# Editing a nanobody against the endonuclease VapC

Target, the tRNA(fMet)-specific endonuclease VapC from Methanomicrobia: MKSYKPMVAVDTSAIVKWFKIEENRESALKLRSWTEEGEITLVISAILPSECARGLKKAGWENKEIYEALDLLDRITNLCAIDLIPVDRLVVKSAQALVVEQNLYSADAIHAATAILTGSDFFVSSDAHHTKKSLEEYMENKGVKVLKLSEIERIEEE

Starting binder, a nanobody: QVQLQESGGGLVQAGGSLRLSCAASGNVSSINAMGWYRQAPGKEREFVAGIHRERTSYADSVKGRFTISRDNAKNTVYLQMNSLKPEDTAVYYCAALLASEFDPYWGQGTQVTVSS

Backbone model:
Amino acid sequence: MKSYKPMVAVDTSAIVKWFKIEENRESALKLRSWTEEGEITLVISAILPSECARGLKKAGWENKEIYEALDLLDRITNLCAIDLIPVDRLVVKSAQALVVEQNLYSADAIHAATAILTGSDFFVSSDAHHTKKSLEEYMENKGVKVLKLSEIERIEEE
Amino acid sequence: QVQLQESGGGLVQAGGSLRLSCAASGNVSSINAMGWYRQAPGKEREFVAGIHRERTSYADSVKGRFTISRDNAKNTVYLQMNSLKPEDTAVYYCAALLASEFDPYWGQGTQVTVSS
């Protein structure tokens, strides 16, 4: 039986825009709004909050500011339709294969594996975070449509 | 609670320059980032420039022509707009974002009109 609402997996590059004033933030906030309104289920890996912390640290944020952002992320994951997916042995084994066959960084492979193993309908990354064509094709063969953050209106076209 | 007041808008000829200001008041110590958006008639509000501490970012359409800067002592952010084009015509909005909130605070906007 087909899911009533889409499952949308995201990597860290898309979610980190919730915390910054920069291009395509509005699309990232739209994903948040759809999640809060129950229009989609947002799927994220358990490594995502730690990656957000690293990204904000590299962007020069002070520790207090980073902890405030992480608290905000924790609150929304507890209050909304967000599936926080643990990195268990099955995810690890799937990600290992992606690292080897697709030449991915480990974290990128974990996000892709999470999307595939949860049966997510979409996988969304920022426009600047290029998803390799071979990975995109592989994920689409598994039923996961790959979108850039600027393309998320296509989720509504179903 | 944060209040934002934009100023510096007006009419300018193509090729000219204009400097916008946005003064923040209220709970200003909580502001993490500030920026500028713009909205032309019949179009959606779009990102122009953002600043956090010393780090800046710009929309591709304004890169090299616009410069965002900040005076921390005055809690004021500026947008220096050079080499203005008719397509820059819009209402310019100041935005302020707290690290603890997703939704920014908005100013009331200031009109910039670039004549050919």
């Amino acid at each position: 039986m087909k899911s009533y609402k889409p499952m949308v997996a995201v990597d860290t590059s898309a979610i980190v825009k919730w915390f910054k004033i920069e291009e395509n933030r509005e699309s990232a906030l739209k994903l948040r709004s759809w999640t809060e309104e129950g229009e989609i289920t947002l799927v994220i890996s358990a490594i995502l909050p730690s990656e957000c912390a690293r990204g904000l640290k590299k962007a020069g944020w002070e520790n207090k500011e980073i902890y405030e952002a992480l608290d905000l992320l924790d609150r929304i994951t507890n209050l909304c339709a967000i599936d926080l997916i643990p990195v268990d042995r099955l995810v690890v084994k799937s990600a290992q294969a992606l690292v080897v066959e697709q030449n991915l960084y480990s974290a990128d492979a974990i996000h892709a594996a999470t999307a595939i193993l949860t049966g997510s309908d979409f996988f969304v990354s920022s426009d600047a975070h290029h998803t390799k064509k071979s990975l995109e094709e592989y994920m689409e063969n598994k039923g996961v449509k790959v979108l850039k953050l600027s393309e998320i209106e296509r989720i509504e076209e179903e | 609670q944060v209040q934002l007041q934009e100023s510096g808008g007006g009419l300018v000829q193509a090729g000219g320059s204009l400097r916008l200001s946005c003064a923040a008041s209220g709970n200003v110590s909580s502001i993490n980032a500030m920026g500028w958006y713009r909205q032309a008639p019949g179009k959606e509000r779009e990102f122009v420039a953002g600043i956090h501490r010393e780090r800046t970012s710009y929309a591709d359409s304004v890169k090299g022509r616009f410069t965002i800067s900040r005076d921390n002592a005055k809690n004021t952010v500026y947008l220096q707009m050079n080499s203005l084009k008719p397509e820059d015509t819009a209402v310019y909005y100041c935005a302020a974002l707290l690290a603890s909130e997703f939704d920014p605070y908005w100013g009331q906007g200031t009109q910039v009109t670039v004549s050919s």

The site combines helical target residues, including F19, R25, R32, E65 and E68, with loops carrying I21 and W61. Binder A33, Y37, F47 and L97 surround target I21, binder N32 and H52 meet target W61, and binder F102 lies on a largely hydrophobic patch.

All structures and binding effects here are computed, and none is measured. Numbering is sequential along each chain, without an antibody scheme. Each mutant is built on and compared with the parent, the best design so far.

## 1. S100E

What does a glutamate do at this CDR3 position?

Result: S100E is predicted to be harmful. Serine grazes target E68, L72 and R75, while glutamate grazes only L72. Binder N32 loses its hydrogen bond to target E65, and binder H52 gains one. An acid may sit poorly near target E68.

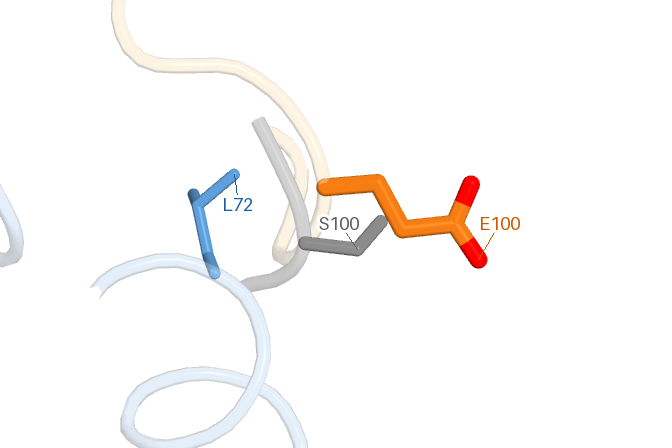
S100E beside target L72, with the old side chain gray, the new one orange and target residues blue. The close-ups each come from a single predicted structure, whose polar contacts are dashed; the discussion ignores those that don't recur across predictions.

## 2. G50V

How does valine fare in place of this CDR2 glycine?

Result: The predicted effect of G50V is negative. Glycine lightly touches target I21, and the mutant has no reliable pose. A branched side chain probably crowds that residue.

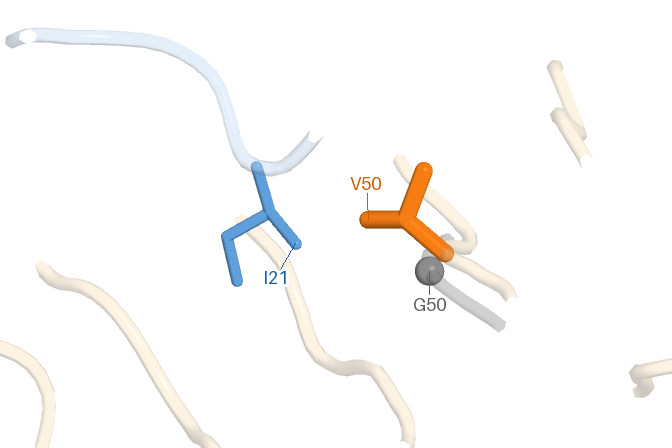
G50V beside target I21.

## 3. S100V

What happens with a hydrophobic residue at CDR3 position 100?

Result: S100V is predicted to be harmful. Valine rests against target E68, which serine only brushes, but offers its charge no partner. As with S100E, binder N32 loses its hydrogen bond to target E65, a possible shared cause.

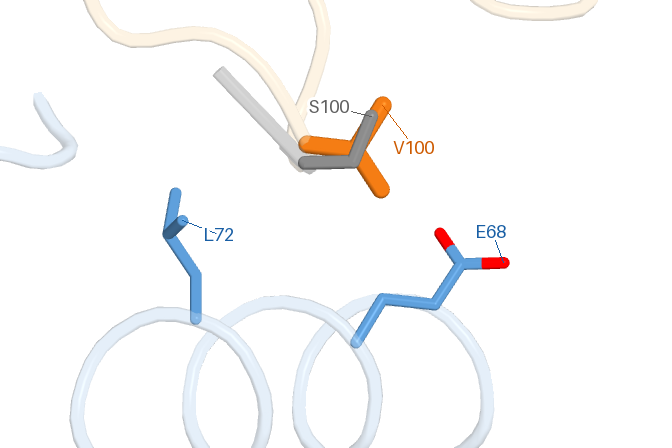
S100V with target E68 and L72.

## 4. N32A/L97M

What comes of alanine in CDR1 together with methionine in CDR3?

Result: The pair has a negative predicted effect. Methionine keeps leucine's contacts with target I21 and R25 and adds F19. Alanine gives up asparagine's packing on target W61 and its hydrogen bond to E65. That loss is a plausible cause, but neither edit is tested alone.

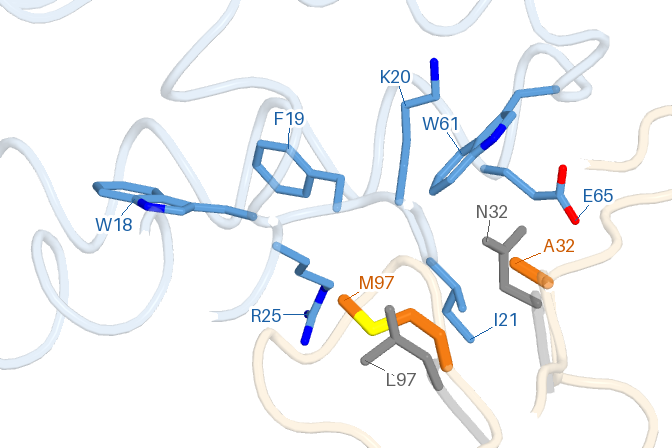
N32A/L97M among target residues including F19, I21, R25, W61 and E65.

## 5. D103A

What follows when this CDR3 aspartate becomes alanine?

Result: D103A is predicted to be harmful. The salt bridge to target R32 disappears, and alanine makes no lasting contact. Binder A99 gains packing on target W61, while binder R53 loses packing on target E62. The missing charge pair is the likeliest explanation.

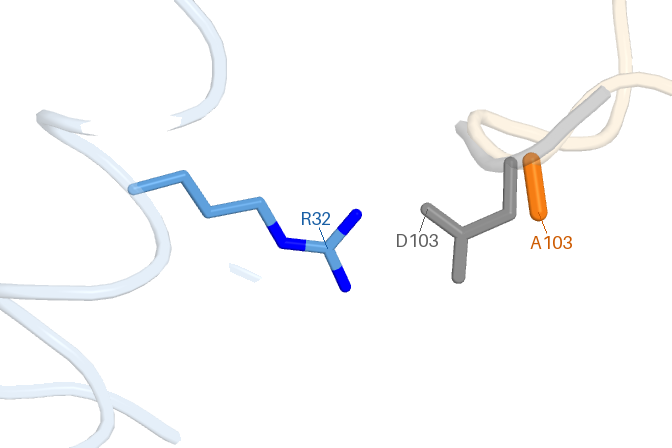
D103A beside target R32.

## 6. P104D

How does aspartate compare with proline near the end of CDR3?

Result: For P104D, the predicted effect is negative. Proline just touches target R25, and although an acid might pair with that arginine, no dependable pose emerges. Proline's rigid ring may help shape the loop.

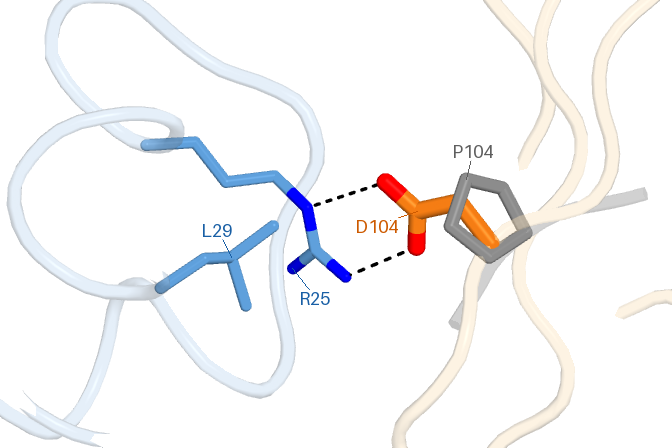
P104D with target R25 and L29.

## 7. A99P/S100N

What do two neighboring CDR3 edits do together?

Result: The pair is predicted to be harmless, with no clear gain, so the parent stays. Proline extends alanine's contact with target E65 to W61 and E68. Asparagine, polar like serine, only skims target E68 and L72.

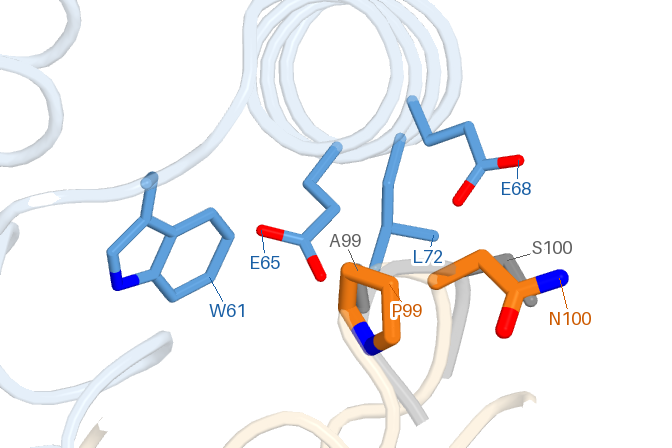
A99P/S100N with target W61, E65, E68 and L72.

## 8. N32L/S100D

How does leucine in CDR1 combine with aspartate in CDR3?

Result: The predicted effect is strongly negative, and the binder cannot be placed with confidence. Leucine cannot make asparagine's hydrogen bond to target E65, and aspartate brings negative charge near target E68. Either or both could be responsible.

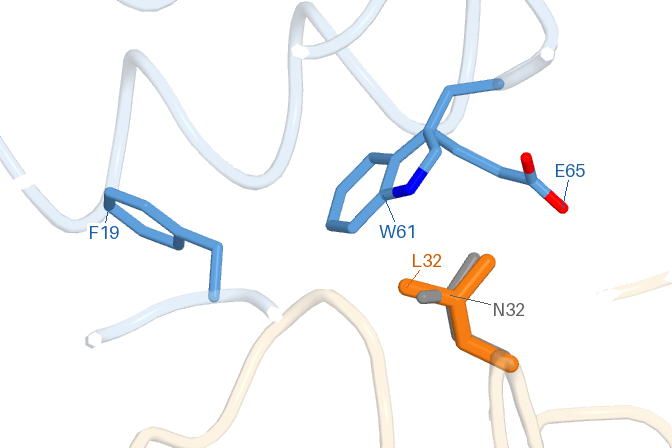
The N32L edit with target F19, W61 and E65.

## 9. L98F

What does an aromatic ring do at CDR3 position 98?

Result: L98F is predicted to be helpful, and this mutant becomes the parent. Neither leucine nor phenylalanine touches the target consistently, so contacts do not explain the gain. The ring might support the loop from within the nanobody.

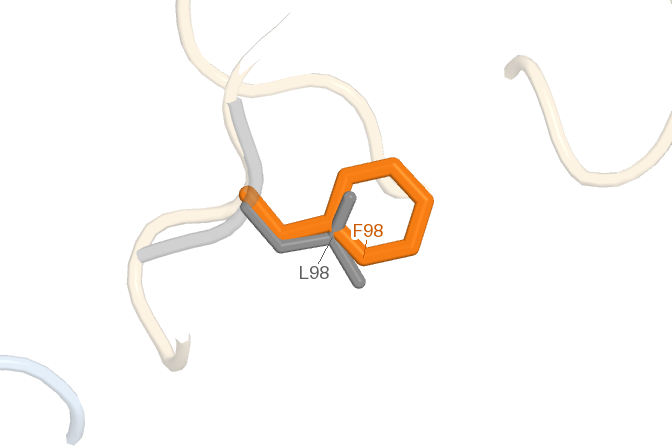
L98F, with no target residue close enough to draw.

## 10. R55I

What happens when this CDR2 arginine becomes isoleucine?

Result: R55I has a negative predicted effect. Arginine lies against target A59 and hydrogen-bonds to the backbone of target K58 and A59. Isoleucine, shorter and nonpolar, merely brushes A59. Binder S57 also loses its hydrogen bond to the target I21 backbone. Arginine's reach and donor groups seem useful here.

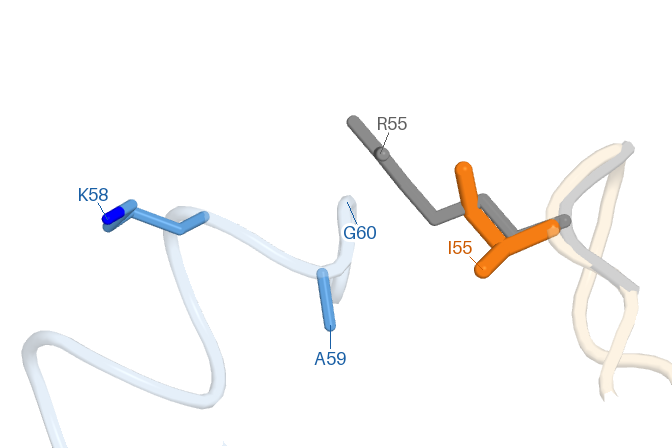
R55I with target K58, A59 and G60.

## 11. G35A/P104E

What comes of alanine in CDR1 with glutamate in CDR3?

Result: This pair is predicted to be very harmful. Light contacts from glycine to target I21 and from proline to target R25 give way to an uncertain pose. The outcome echoes P104D, though the added methyl at position 35 could also contribute.

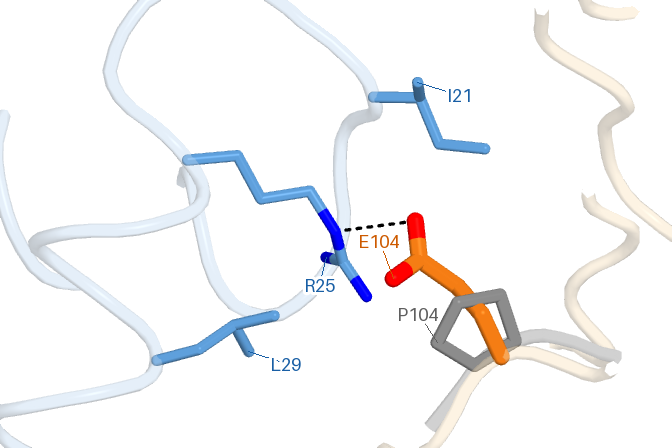
The P104E edit with target I21, R25 and L29.

## 12. A33E/H52F

How does glutamate in CDR1 fare alongside phenylalanine in CDR2?

Result: The predicted effect is positive, and both edits join L98F in the parent. Alanine packs only against target I21. Glutamate lies along target K20, I21 and W61, hydrogen-bonding to the I21 backbone and to W61, whose ring NH suits an acceptor. Phenylalanine widens histidine's contact with target W61 to include A59 and G60.

The gain comes despite lost hydrogen bonds from binder N32, R55 and S57 to target E65, K58 and I21, respectively. Binder R55 also ends up near the like-charged target K20. This mutant alone cannot divide the credit between its edits.

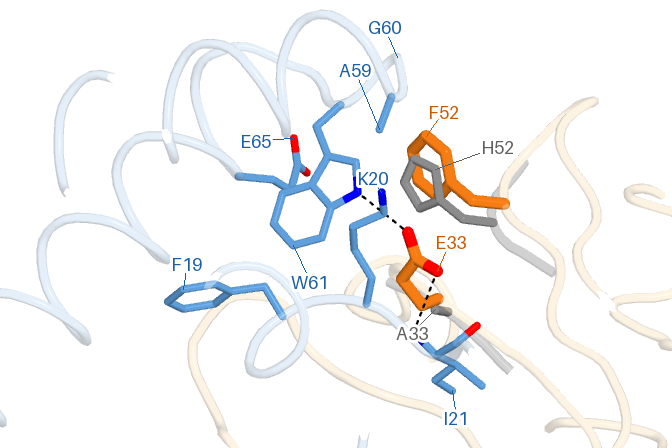
A33E/H52F among target residues including K20, I21, A59, G60 and W61.

## 13. L97K

What does lysine do in place of this CDR3 leucine?

Result: L97K is predicted to be helpful and is carried forward. In the parent, leucine packs against target F19, I21 and R25. Lysine keeps those contacts and adds a hydrogen bond to the F19 backbone, while binder F52 gains contact with target E65. Lysine's carbon chain apparently stands in for leucine while its amine reaches a carbonyl.

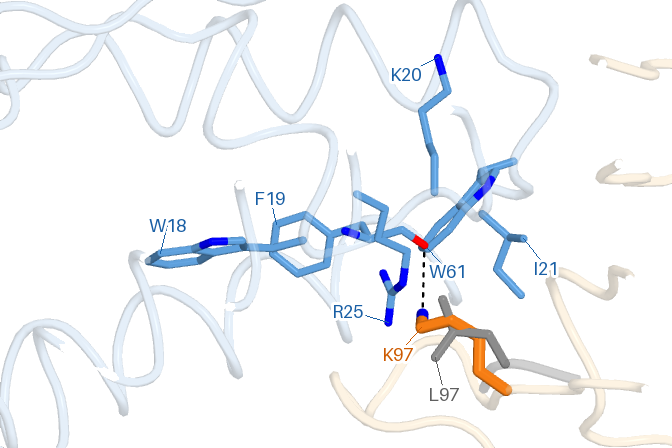
L97K among target residues including F19, I21 and R25.

## 14. E33A

What happens if CDR1 position 33 returns to alanine?

Result: The predicted effect of E33A is strongly negative. Glutamate's hydrogen bonds and its packing against target K20 and W61 vanish, leaving only contact with I21. Binder F52 also loses target E65. Because F52 is retained, this isolates glutamate as an important contributor in this parent.

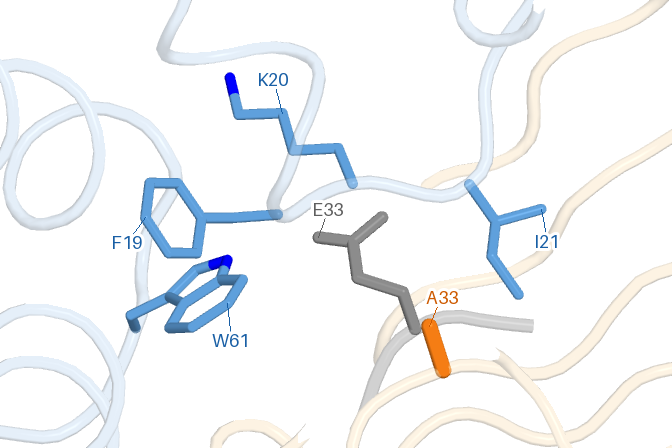
E33A with target F19, K20, I21 and W61.

## 15. G35W

How does tryptophan fare in place of this CDR1 glycine?

Result: G35W is predicted to be very harmful. Glycine sits just within reach of target I21, and with tryptophan no convincing pose is found. Together with G35A/P104E, this suggests little room for a side chain.

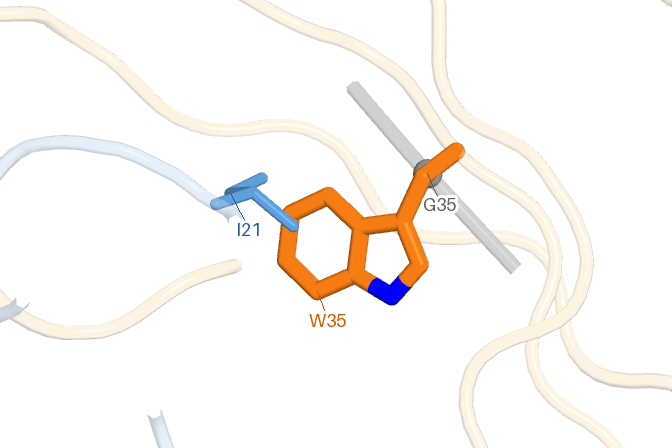
G35W beside target I21.

## 16. S100R

What does a positive charge do at CDR3 position 100?

Result: The predicted effect of S100R is neutral, and the parent is kept. Serine, which now packs against target E68, gives way to a salt bridge with that residue. The cost of desolvating and ordering a long charged side chain may cancel the benefit.

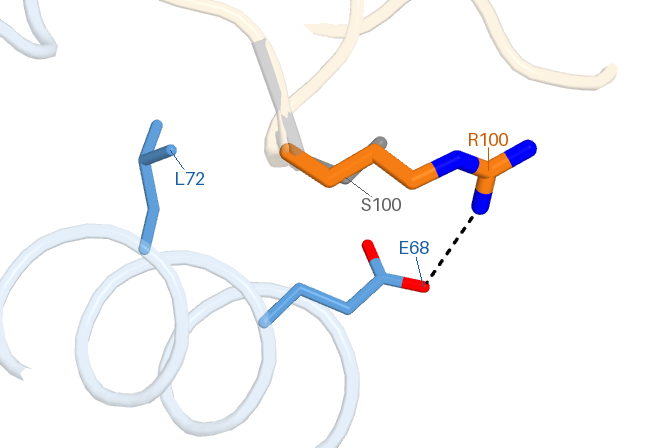
S100R with target E68 and L72.

## 17. G50A

What does a single methyl group do at CDR2 position 50?

Result: G50A is predicted to be very harmful. Alanine presses on target I21 more than glycine does, but binder E33 loses its hydrogen bond and packing with target W61, and binder F52 loses target E65. A new salt bridge from binder R53 to target E65 and a hydrogen bond from binder R55 to the target K58 backbone do not compensate. As with valine, added bulk probably disturbs the fit around I21.

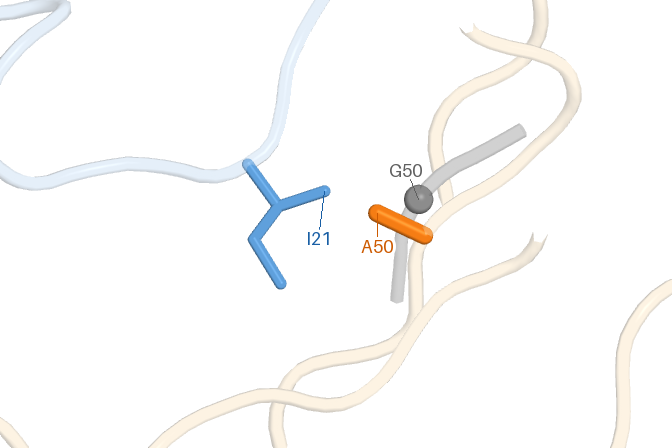
G50A beside target I21.

## 18. E33F

How does phenylalanine compare with glutamate at CDR1 position 33?

Result: E33F has a strongly negative predicted effect. The binder adopts a different pose, with the ring against target L90 instead of K20, I21 and W61. Like alanine, phenylalanine cannot supply glutamate's hydrogen bonds, which may be what suits this spot.

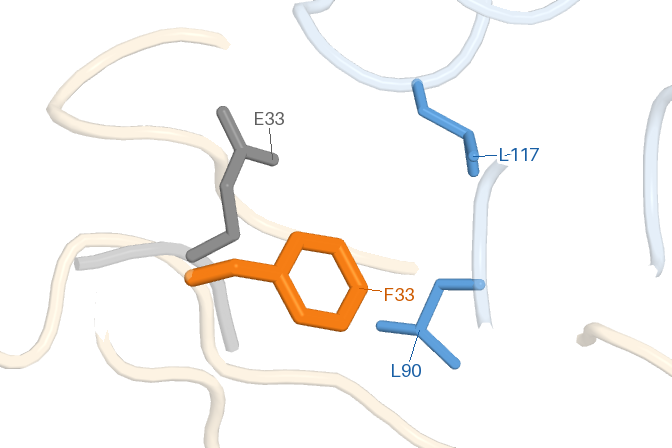
E33F with target L90 and L117, the old binder laid onto the new pose.

## The final design

The best design is mutant 13, which carries A33E/H52F/L97K/L98F. It is predicted to bind far better than the start, and its modelled interface is confident.

Final sequence: QVQLQESGGGLVQAGGSLRLSCAASGNVSSINEMGWYRQAPGKEREFVAGIFRERTSYADSVKGRFTISRDNAKNTVYLQMNSLKPEDTAVYYCAAKFASEFDPYWGQGTQVTVSS

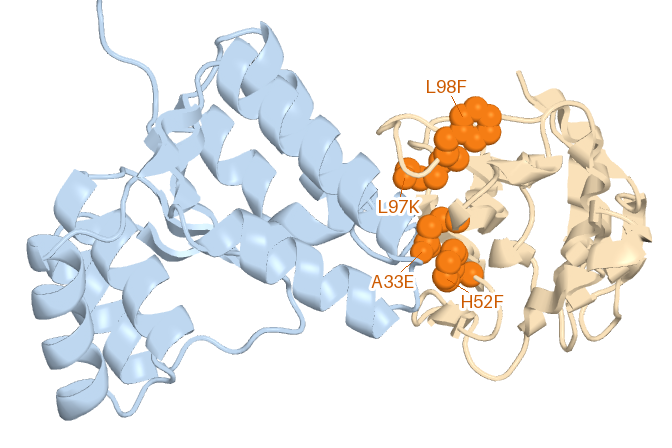
The final complex, with the target pale blue, the binder pale orange and the side chains that differ from the start as orange spheres.

## What this target wants from a binder

The predictions favor a close fit around target I21 with well-placed polar groups. Binder position 33 wants glutamate, which hydrogen-bonds to the target I21 backbone and W61. Position 97 favors lysine, which combines packing with a hydrogen bond to the target F19 backbone. Binder F52 fits against target W61, though it is never tested alone, and F98 helps without steady contact.

The predictions also favor keeping binder D103 paired with target R32, and binder R55 reaching the target A59 backbone. Binder N32 hydrogen-bonds to target E65 in the final model and appears worth retaining. Binder Y37, F47, R53 and F102 also carry the interface but are never edited, so their preferences are unknown.

The edits to avoid, on these predictions, are added bulk at binder G35 or G50, acids in place of P104, acids or valine at position 100, and alanine or phenylalanine at position 33. An extra contact is not enough by itself, especially when it disturbs those already present.